# Editing a nanobody against a DUF5678 domain-containing protein

The target was a DUF5678 domain-containing protein from Candidatus Lokiarchaeota archaeon.

Target sequence: MDILNELGVDENRLTEIVKIHDESIRWMYENKKEIQELYAGKFIAIYNNEVIANHVNKTILFNKLKEKYSPQEVEEIFIDFINPKGYILIL

Starting nanobody, numbered sequentially along the chain: QVQLQESGGGLVQAGGSLRLSCAASGSTYSFSYMGWYRQAPGKQREFVAISLSTLTAYAGSVKGRFTISRDNAKNTVYLQMNSLEPEDTAVYYCNVYIGSQYYWGQGTQVTVSA

Predicted complex (target, then binder):
């Protein structure tokens, strides 16, 4: 699927970011028990198969990431909310 | 096997609002990519909105009027469409990347009357 240059979005770059995020999501799923135990009720940021930051407030988390990482790196970071109860992937 | 179900289309007068939904079933993975596209009669399918974790982009013609969002608990992608114009009339398709594959919905018709 082409996200055309109409918006100035590089299709190759977008494809790369999607694949990086998918790898982070797969890593999160593979580690779901530990992540649930550590981060329930929080937003987490995943990069290079690691939780690199967390916060209860998504905006604060995002602002902290922008302070530490380049814009290109921020695009590659995956942020998700970890549900506090009963949301276990295979329940 | 992932299945997408789009809903929320219909007939609305110019200036009105609609909210489209795209619900994914058959996977518990979060979306890494979600997007909305549209195709008007006799025209090519065109980009409307995309969302990644930290990147959101809109077609110029809808920026400020449409908002893409998601509810991870429901594995559902939304498109909030405000200030609709007759030129927004089209079949709207959702597109997601989930479980290492791209999926397309069947489309939902949006018709905006003058």
């Amino acid at each position: 699927m082409d996200i055309l240059n109409e918006l100035g979005v590089d299709e190759n770059r977008l494809t790369e970011i999607v694949k990086i995020h998918d790898e982070s999501i797969r890593w999160m799923y593979e580690n779901k028990k530990e992540i649930q135990e550590l981060y329930a009720g929080k937003f987490i940021a995943i990069y290079n198969n690691e939780v690199i930051a967390n916060h209860v407030n998504k905006t604060i988390l995002f602002n902290k990431l922008k302070e530490k990482y380049s814009p290109q790196e921020v695009e590659e970071i995956f942020i998700d909310f970890i549900n506090p109860k009963g949301y276990i992937l295979i329940l | 096997q992932v299945q997408l179900q789009e809903s929320g289309g219909g007939l609305v007068q110019a200036g009105g609002s609609l909210r489209l939904s795209c619900a994914a079933s058959g996977s518990t993975y979060s979306f890494s990519y979600m997007g909305w596209y549209r195709q008007a009669p006799g025209k090519q399918r065109e980009f409307v909105a995309i969302s990644l974790s930290t990147l959101t982009a809109y077609a110029g013609s809808v920026k400020g009027r449409f908002t893409i969002s998601r509810d991870n608990a429901k594995n559902t992608v939304y498109l909030q469409m405000n200030s609709l114009e007759p030129e927004d009339t089209a079949v709207y398709y959702c597109n997601v990347y989930i479980g290492s594959q791209y999926y397309w919905g069947q489309g939902t018709q949006v018709t905006v009357s003058a």

All structures and outcomes below were predicted computationally, and none was verified by experiment.

## Step 1: p.Ser30Leu

Against the target, the p.Ser30Leu form was predicted to perform on a par with the starting design, which remained the current lead. This CDR1 position exchanged a hydrogen bond to target Asp80 for nonpolar contact with target Ile25, apparently an even trade.

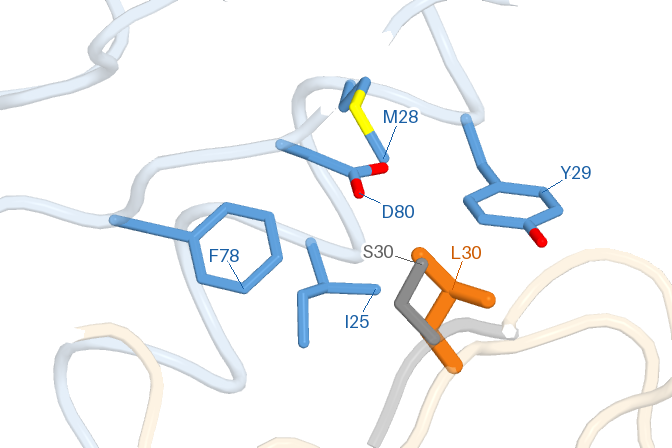
The p.Ser30Leu edit, with the old side chain in gray, the new in orange, and target residues including Ile25 and Asp80 in blue. In every panel, a dashed line is a polar contact in that particular model; the text follows the consensus of the predictions, so the two can differ.

## Step 2: p.Thr54Arg

The computed effect of p.Thr54Arg on binding, judged against the current lead, was neutral. In CDR2, Thr54 had rested against target Phe62, Val74 and Ile79 and hydrogen-bonded to the Val74 backbone. Arginine kept only the Phe62 and Ile79 contacts, perhaps through its aliphatic stem.

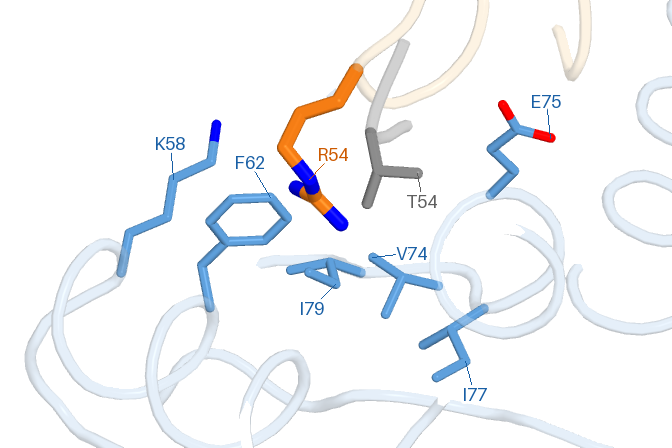
The p.Thr54Arg edit beside target Phe62, Val74 and Ile79.

## Step 3: p.Thr54Ile

For p.Thr54Ile, the predicted binding outlook was neutral. Isoleucine, branched like threonine but lacking its hydroxyl, retained contact with target Phe62, Val74 and Ile79 without the hydrogen bond. That bond again appeared dispensable.

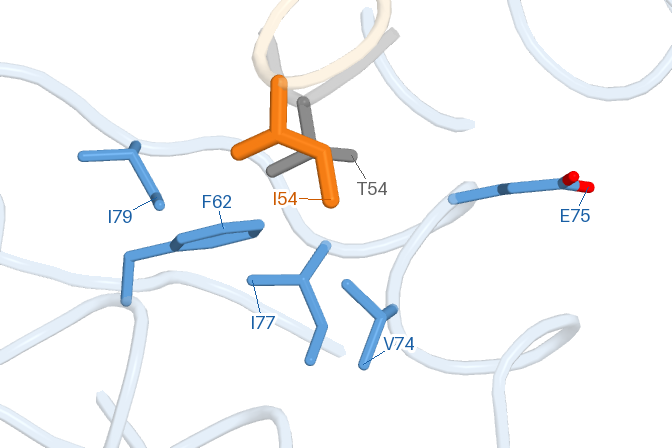
Target Phe62, Val74 and Ile79 around p.Thr54Ile.

## Step 4: p.Tyr97Phe

The binder received p.Tyr97Phe, and modelled binding was essentially unchanged. The CDR3 ring still met target Val18 and Asp22 and also reached Lys19, suggesting that the tyrosine hydroxyl contributed little.

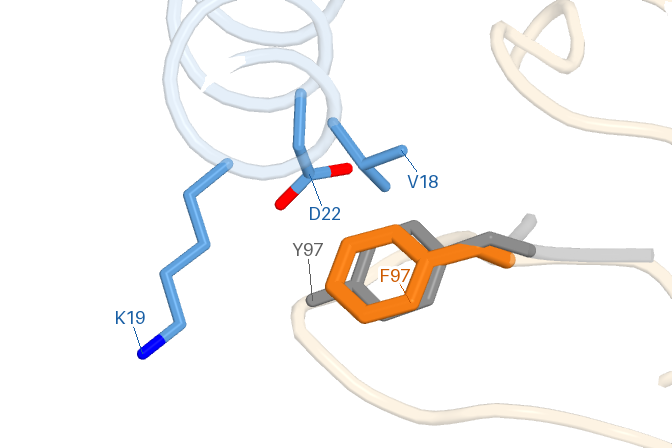
The p.Tyr97Phe edit with target Val18, Lys19 and Asp22.

## Step 5: p.Ser53Glu

Calculations indicated that p.Ser53Glu disfavored complex formation relative to the current lead. Ser53 in CDR2 had lain against target Phe78 and hydrogen-bonded to the backbone of target Ile79. The variant could not be placed reliably, possibly because a longer, charged side chain did not fit so near the target strand.

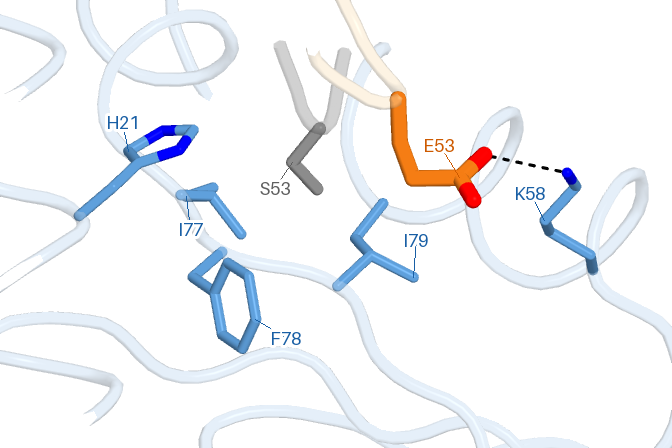
The p.Ser53Glu site near target Phe78 and Ile79.

## Step 6: p.Tyr102Val

With p.Tyr102Val on the binder, predicted binding was flat versus the current lead. Tyr102 in CDR3 had only grazed target Val18, and valine made no persistent contact. Binder Tyr33 and Tyr97 also lost touch with that target residue, at no evident cost.

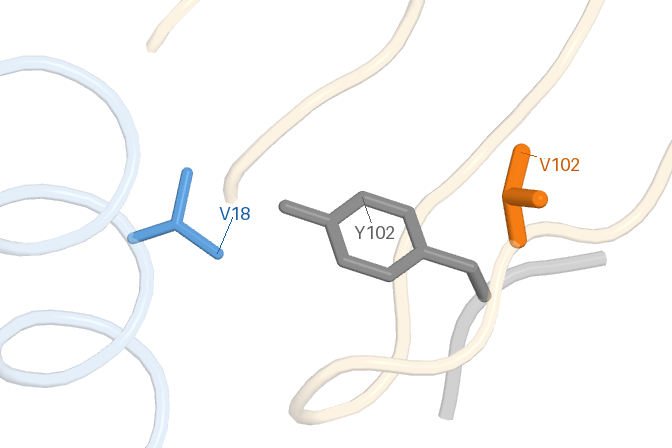
The p.Tyr102Val edit beside target Val18.

## Step 7: p.Tyr33Ile

The p.Tyr33Ile form was predicted to perform worse against the target than the current lead. Tyr33 in CDR1 had contacted target Ile3 and Val18, whereas isoleucine yielded no dependable binding geometry. This nonpolar patch may have needed the reach of an aromatic ring.

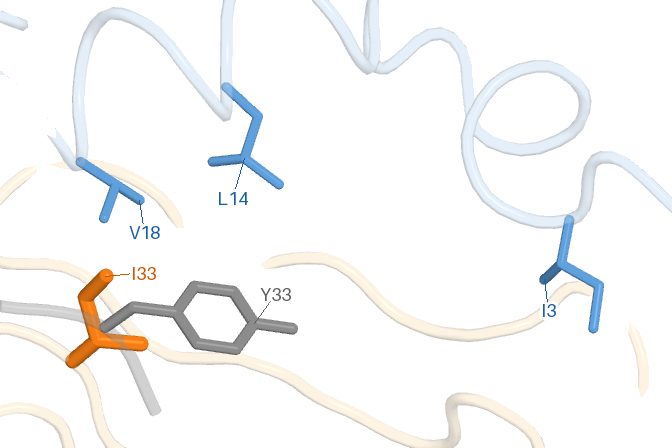
Target Ile3, Leu14 and Val18 around p.Tyr33Ile.

## Step 8: p.Ser32Pro

The effect of p.Ser32Pro on modelled binding was a reduction from the current lead. Ser32 in CDR1 had sat against target His21, but the variant's placement was uncertain. Proline restricts the backbone and removes its amide hydrogen, which may have distorted the loop.

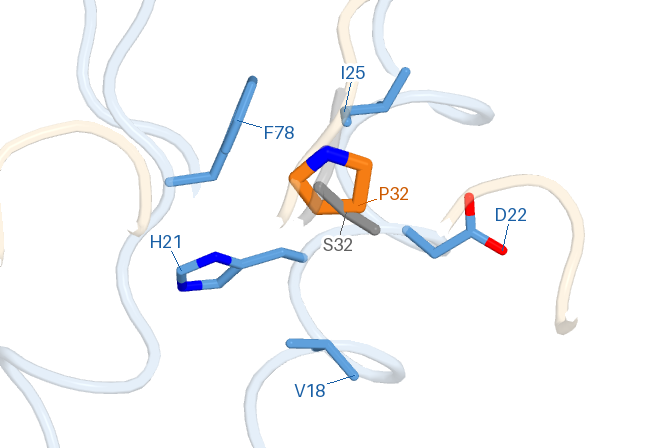
The p.Ser32Pro site with target Val18, His21 and Asp22.

## Step 9: p.Leu52Ile

For p.Leu52Ile, the computed binding outlook was negative relative to the current lead. Leu52 in CDR2 had nestled against target helix residues Leu14, Ile17 and His21, and no reliable complex emerged with isoleucine. Because the two differ in branching rather than size, shape probably mattered here.

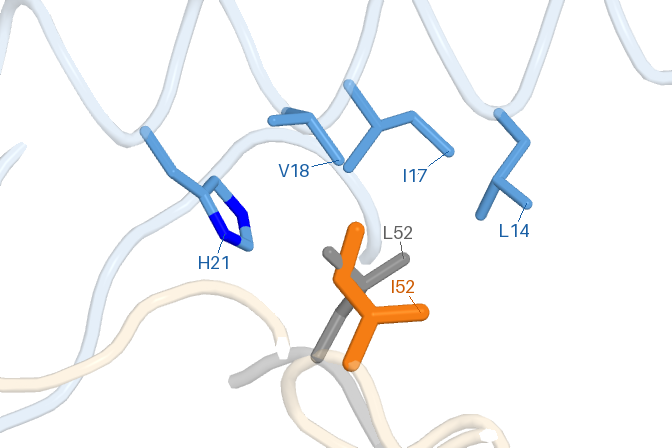
The p.Leu52Ile edit beside target Leu14, Ile17 and His21.

## Step 10: p.Gly99Trp

Introducing p.Gly99Trp left predicted binding about level with the current lead. Gly99 in CDR3 had scarcely reached target Asp22, while tryptophan lay against target Ile25 and Arg26. Binder Tyr37 and Ile50 lost contact with target Met1 and Ile3, respectively, perhaps offsetting the gain.

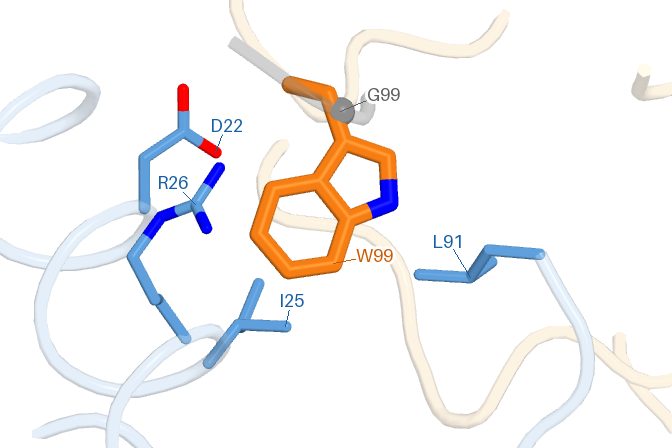
Target Asp22, Ile25 and Arg26 around p.Gly99Trp.

## Step 11: p.Ser32Ala

Calculations indicated that p.Ser32Ala strongly favored complex formation, and this variant became the current lead. Alanine kept serine's contact with target His21 and added target Asp22. Binder Tyr29, Leu55 and Ala57 gained contacts with target Arg26, Glu75 and Glu6, respectively, while binder Tyr37 lost target Met1. A methyl group plausibly fitted against the helix without the cost of burying a hydroxyl or the backbone constraint of proline.

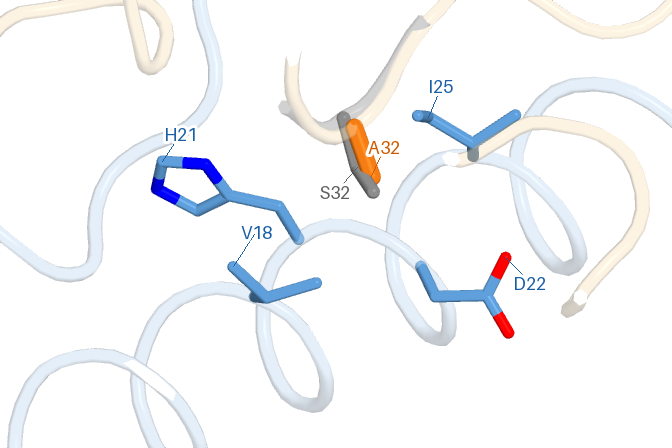
The p.Ser32Ala edit with target His21 and Asp22.

## Step 12: p.Thr54Ser

With p.Thr54Ser on the binder, predicted binding was down versus the current lead, now carrying Ala32. Threonine's packing and hydrogen bond gave way to glancing contacts with target residues including Phe62 and Val74. As arginine and isoleucine had been tolerated in the starting design, the position seemed to need nonpolar bulk more than a hydroxyl.

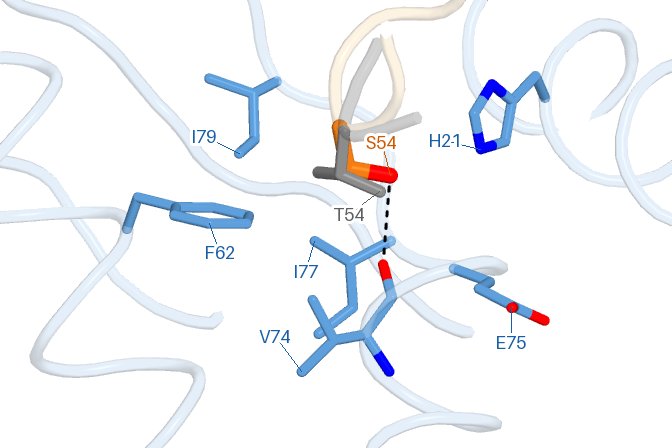
The p.Thr54Ser site near target Phe62, Val74 and Ile79.

## Step 13: p.Thr28Asp

The p.Thr28Asp form was predicted to perform far worse than the current lead. Thr28 in CDR1 had only brushed target Tyr29. With aspartate, the binder adopted a different pose, in which the backbone of residue 28 hydrogen-bonded to target Lys58. The slight original contact did not explain so large a loss.

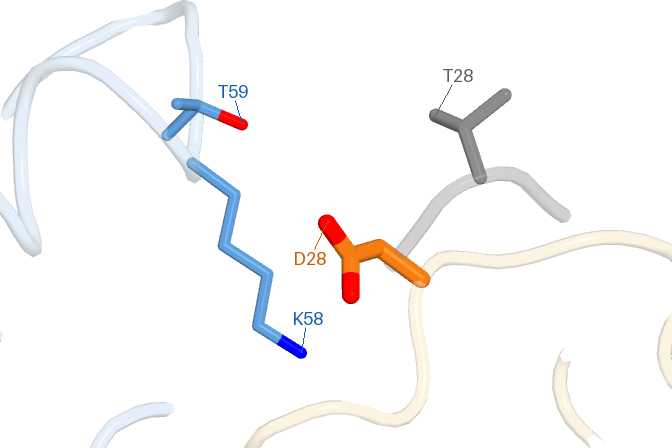
The p.Thr28Asp edit near target Lys58 and Thr59, with the previous binder superimposed on the new pose.

## Step 14: p.Tyr102Val

The computed effect of p.Tyr102Val, judged this time against the lead carrying Ala32, was a large reduction in binding. Tyr102 had again made only marginal contact with target Val18, yet the variant could not be positioned reliably. The contacts did not account for this, but the contrast with step 6 suggested that tolerance depended on the surrounding sequence.

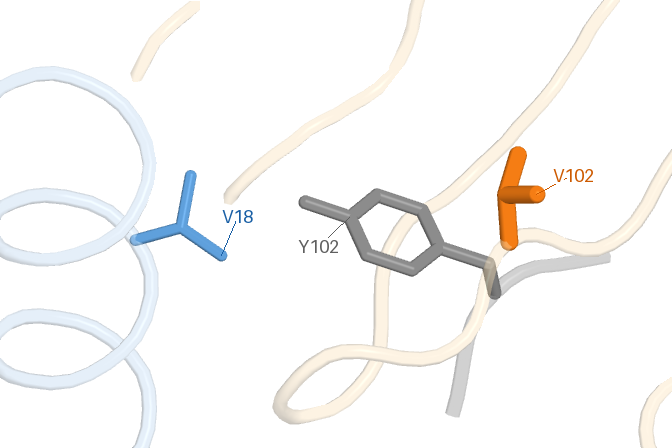
The p.Tyr102Val edit near target Val18, with the variant superimposed on the earlier design's pose.

## Step 15: p.Ala32Asn

For p.Ala32Asn, the predicted binding outlook was strongly negative against the current lead. Asparagine replaced alanine's contacts at target His21 and Asp22 with contacts at Val18 and Ile25, including a hydrogen bond to the Val18 backbone. Binder Tyr29, Ser30 and Leu55 lost contacts, suggesting that the larger polar group unsettled the wider interface.

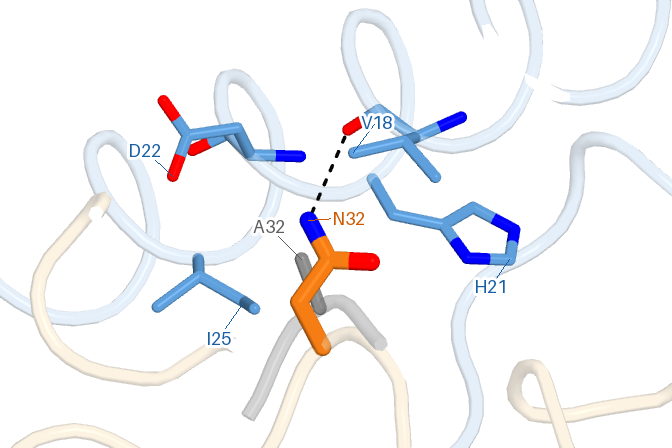
Target Val18, His21, Asp22 and Ile25 around p.Ala32Asn.

## Step 16: p.Thr56Tyr

The binder received p.Thr56Tyr, and modelled binding declined relative to the current lead. Thr56 in CDR2 had lightly touched target Leu7, and tyrosine found no lasting partner. These contacts left the decline unexplained.

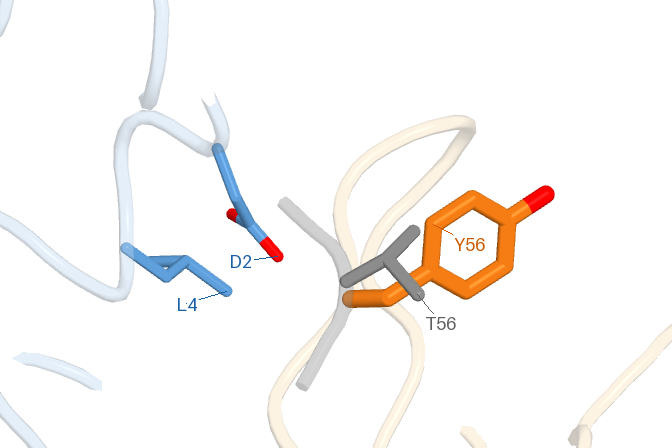
The p.Thr56Tyr edit with target Asp2 and Leu4.

## Step 17: p.Ile98Arg

Calculations indicated that p.Ile98Arg favored complex formation, and it joined p.Ser32Ala in the current lead. Ile98 in CDR3 had made no consistent contact, whereas arginine formed a salt bridge with target Asp22. The pose shifted, adding hydrogen bonds from binder Ser53 to target His21 and from the binder Gly99 backbone to target Asp22. Binder Ser30 lost target Ile25 and Asp80, and binder Ala32 lost target Asp22. The charge pairing and new hydrogen bonds probably outweighed these losses.

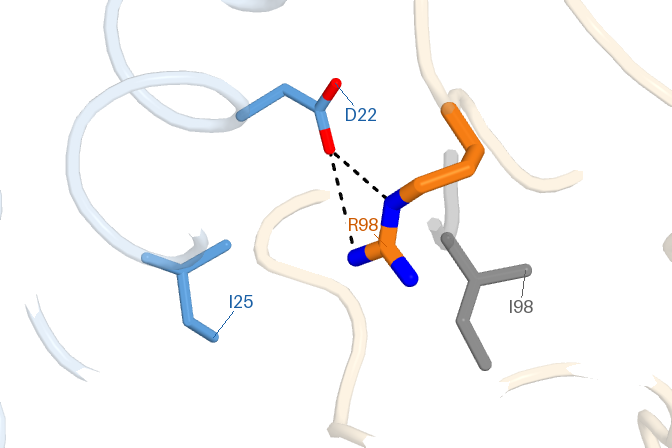
The p.Ile98Arg edit near target Asp22 and Ile25, with the previous binder superimposed on the new pose.

## Step 18: p.Tyr29Phe

With p.Tyr29Phe on the binder, predicted binding fell below that of the current lead. Both rings at this CDR1 position contacted target Ile25, Arg26 and Tyr29. The hydroxyl therefore seemed useful, although the contacts did not reveal why.

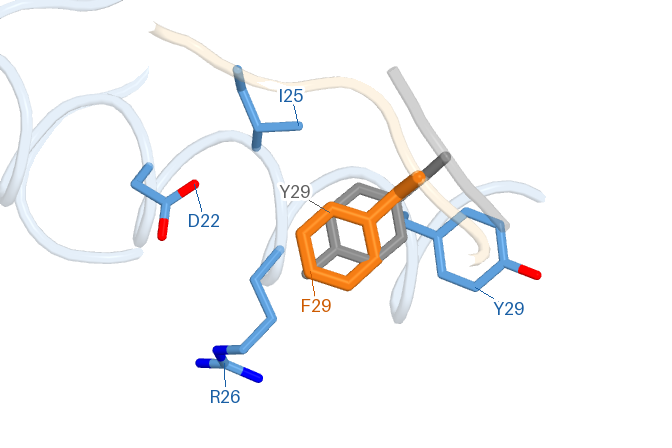
The p.Tyr29Phe edit beside target Ile25, Arg26 and Tyr29.

## Step 19: p.Tyr97Asp

The p.Tyr97Asp form was predicted to perform far worse than the current lead. Tyr97 had covered target Val18, Lys19 and Asp22, and aspartate gave no trustworthy complex. Unlike phenylalanine, it removed the ring and introduced a negative charge that target Asp22 may have repelled.

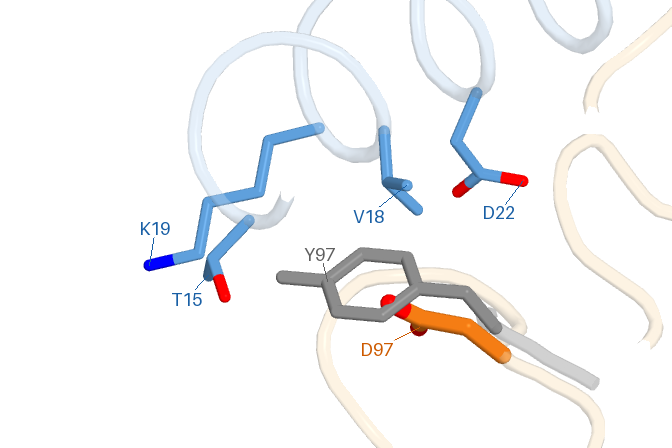
Target Val18, Lys19 and Asp22 around p.Tyr97Asp.

## Final design and target preferences

The best design was p.Ser32Ala/p.Ile98Arg, which had a confidently modelled interface and was predicted to bind far better than the starting nanobody.

Final sequence: QVQLQESGGGLVQAGGSLRLSCAASGSTYSFAYMGWYRQAPGKQREFVAISLSTLTAYAGSVKGRFTISRDNAKNTVYLQMNSLEPEDTAVYYCNVYRGSQYYWGQGTQVTVSA

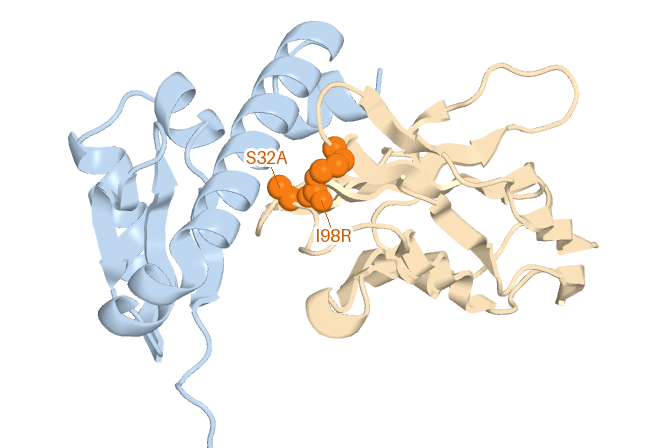
The final complex, with the target in pale blue, the binder in pale orange and the p.Ser32Ala/p.Ile98Arg side chains as orange spheres.

The predictions favored close packing along the target's helical face from Leu14 to Tyr29, with a small nonpolar alanine at binder position 32 against target His21 and a positive arginine at 98 paired with target Asp22. On the binder, they also favored keeping tyrosine at 29 and 33, leucine at 52, an aromatic ring at 97, a compact serine at 53 and more bulk than serine at 54. Binder Tyr102, which hydrogen-bonded to target Thr15 in the final complex, was likewise best retained.

The predictions disfavored acidic residues at binder positions 28, 53 and 97, proline or asparagine at 32, isoleucine at 33 or 52, and tyrosine at 56.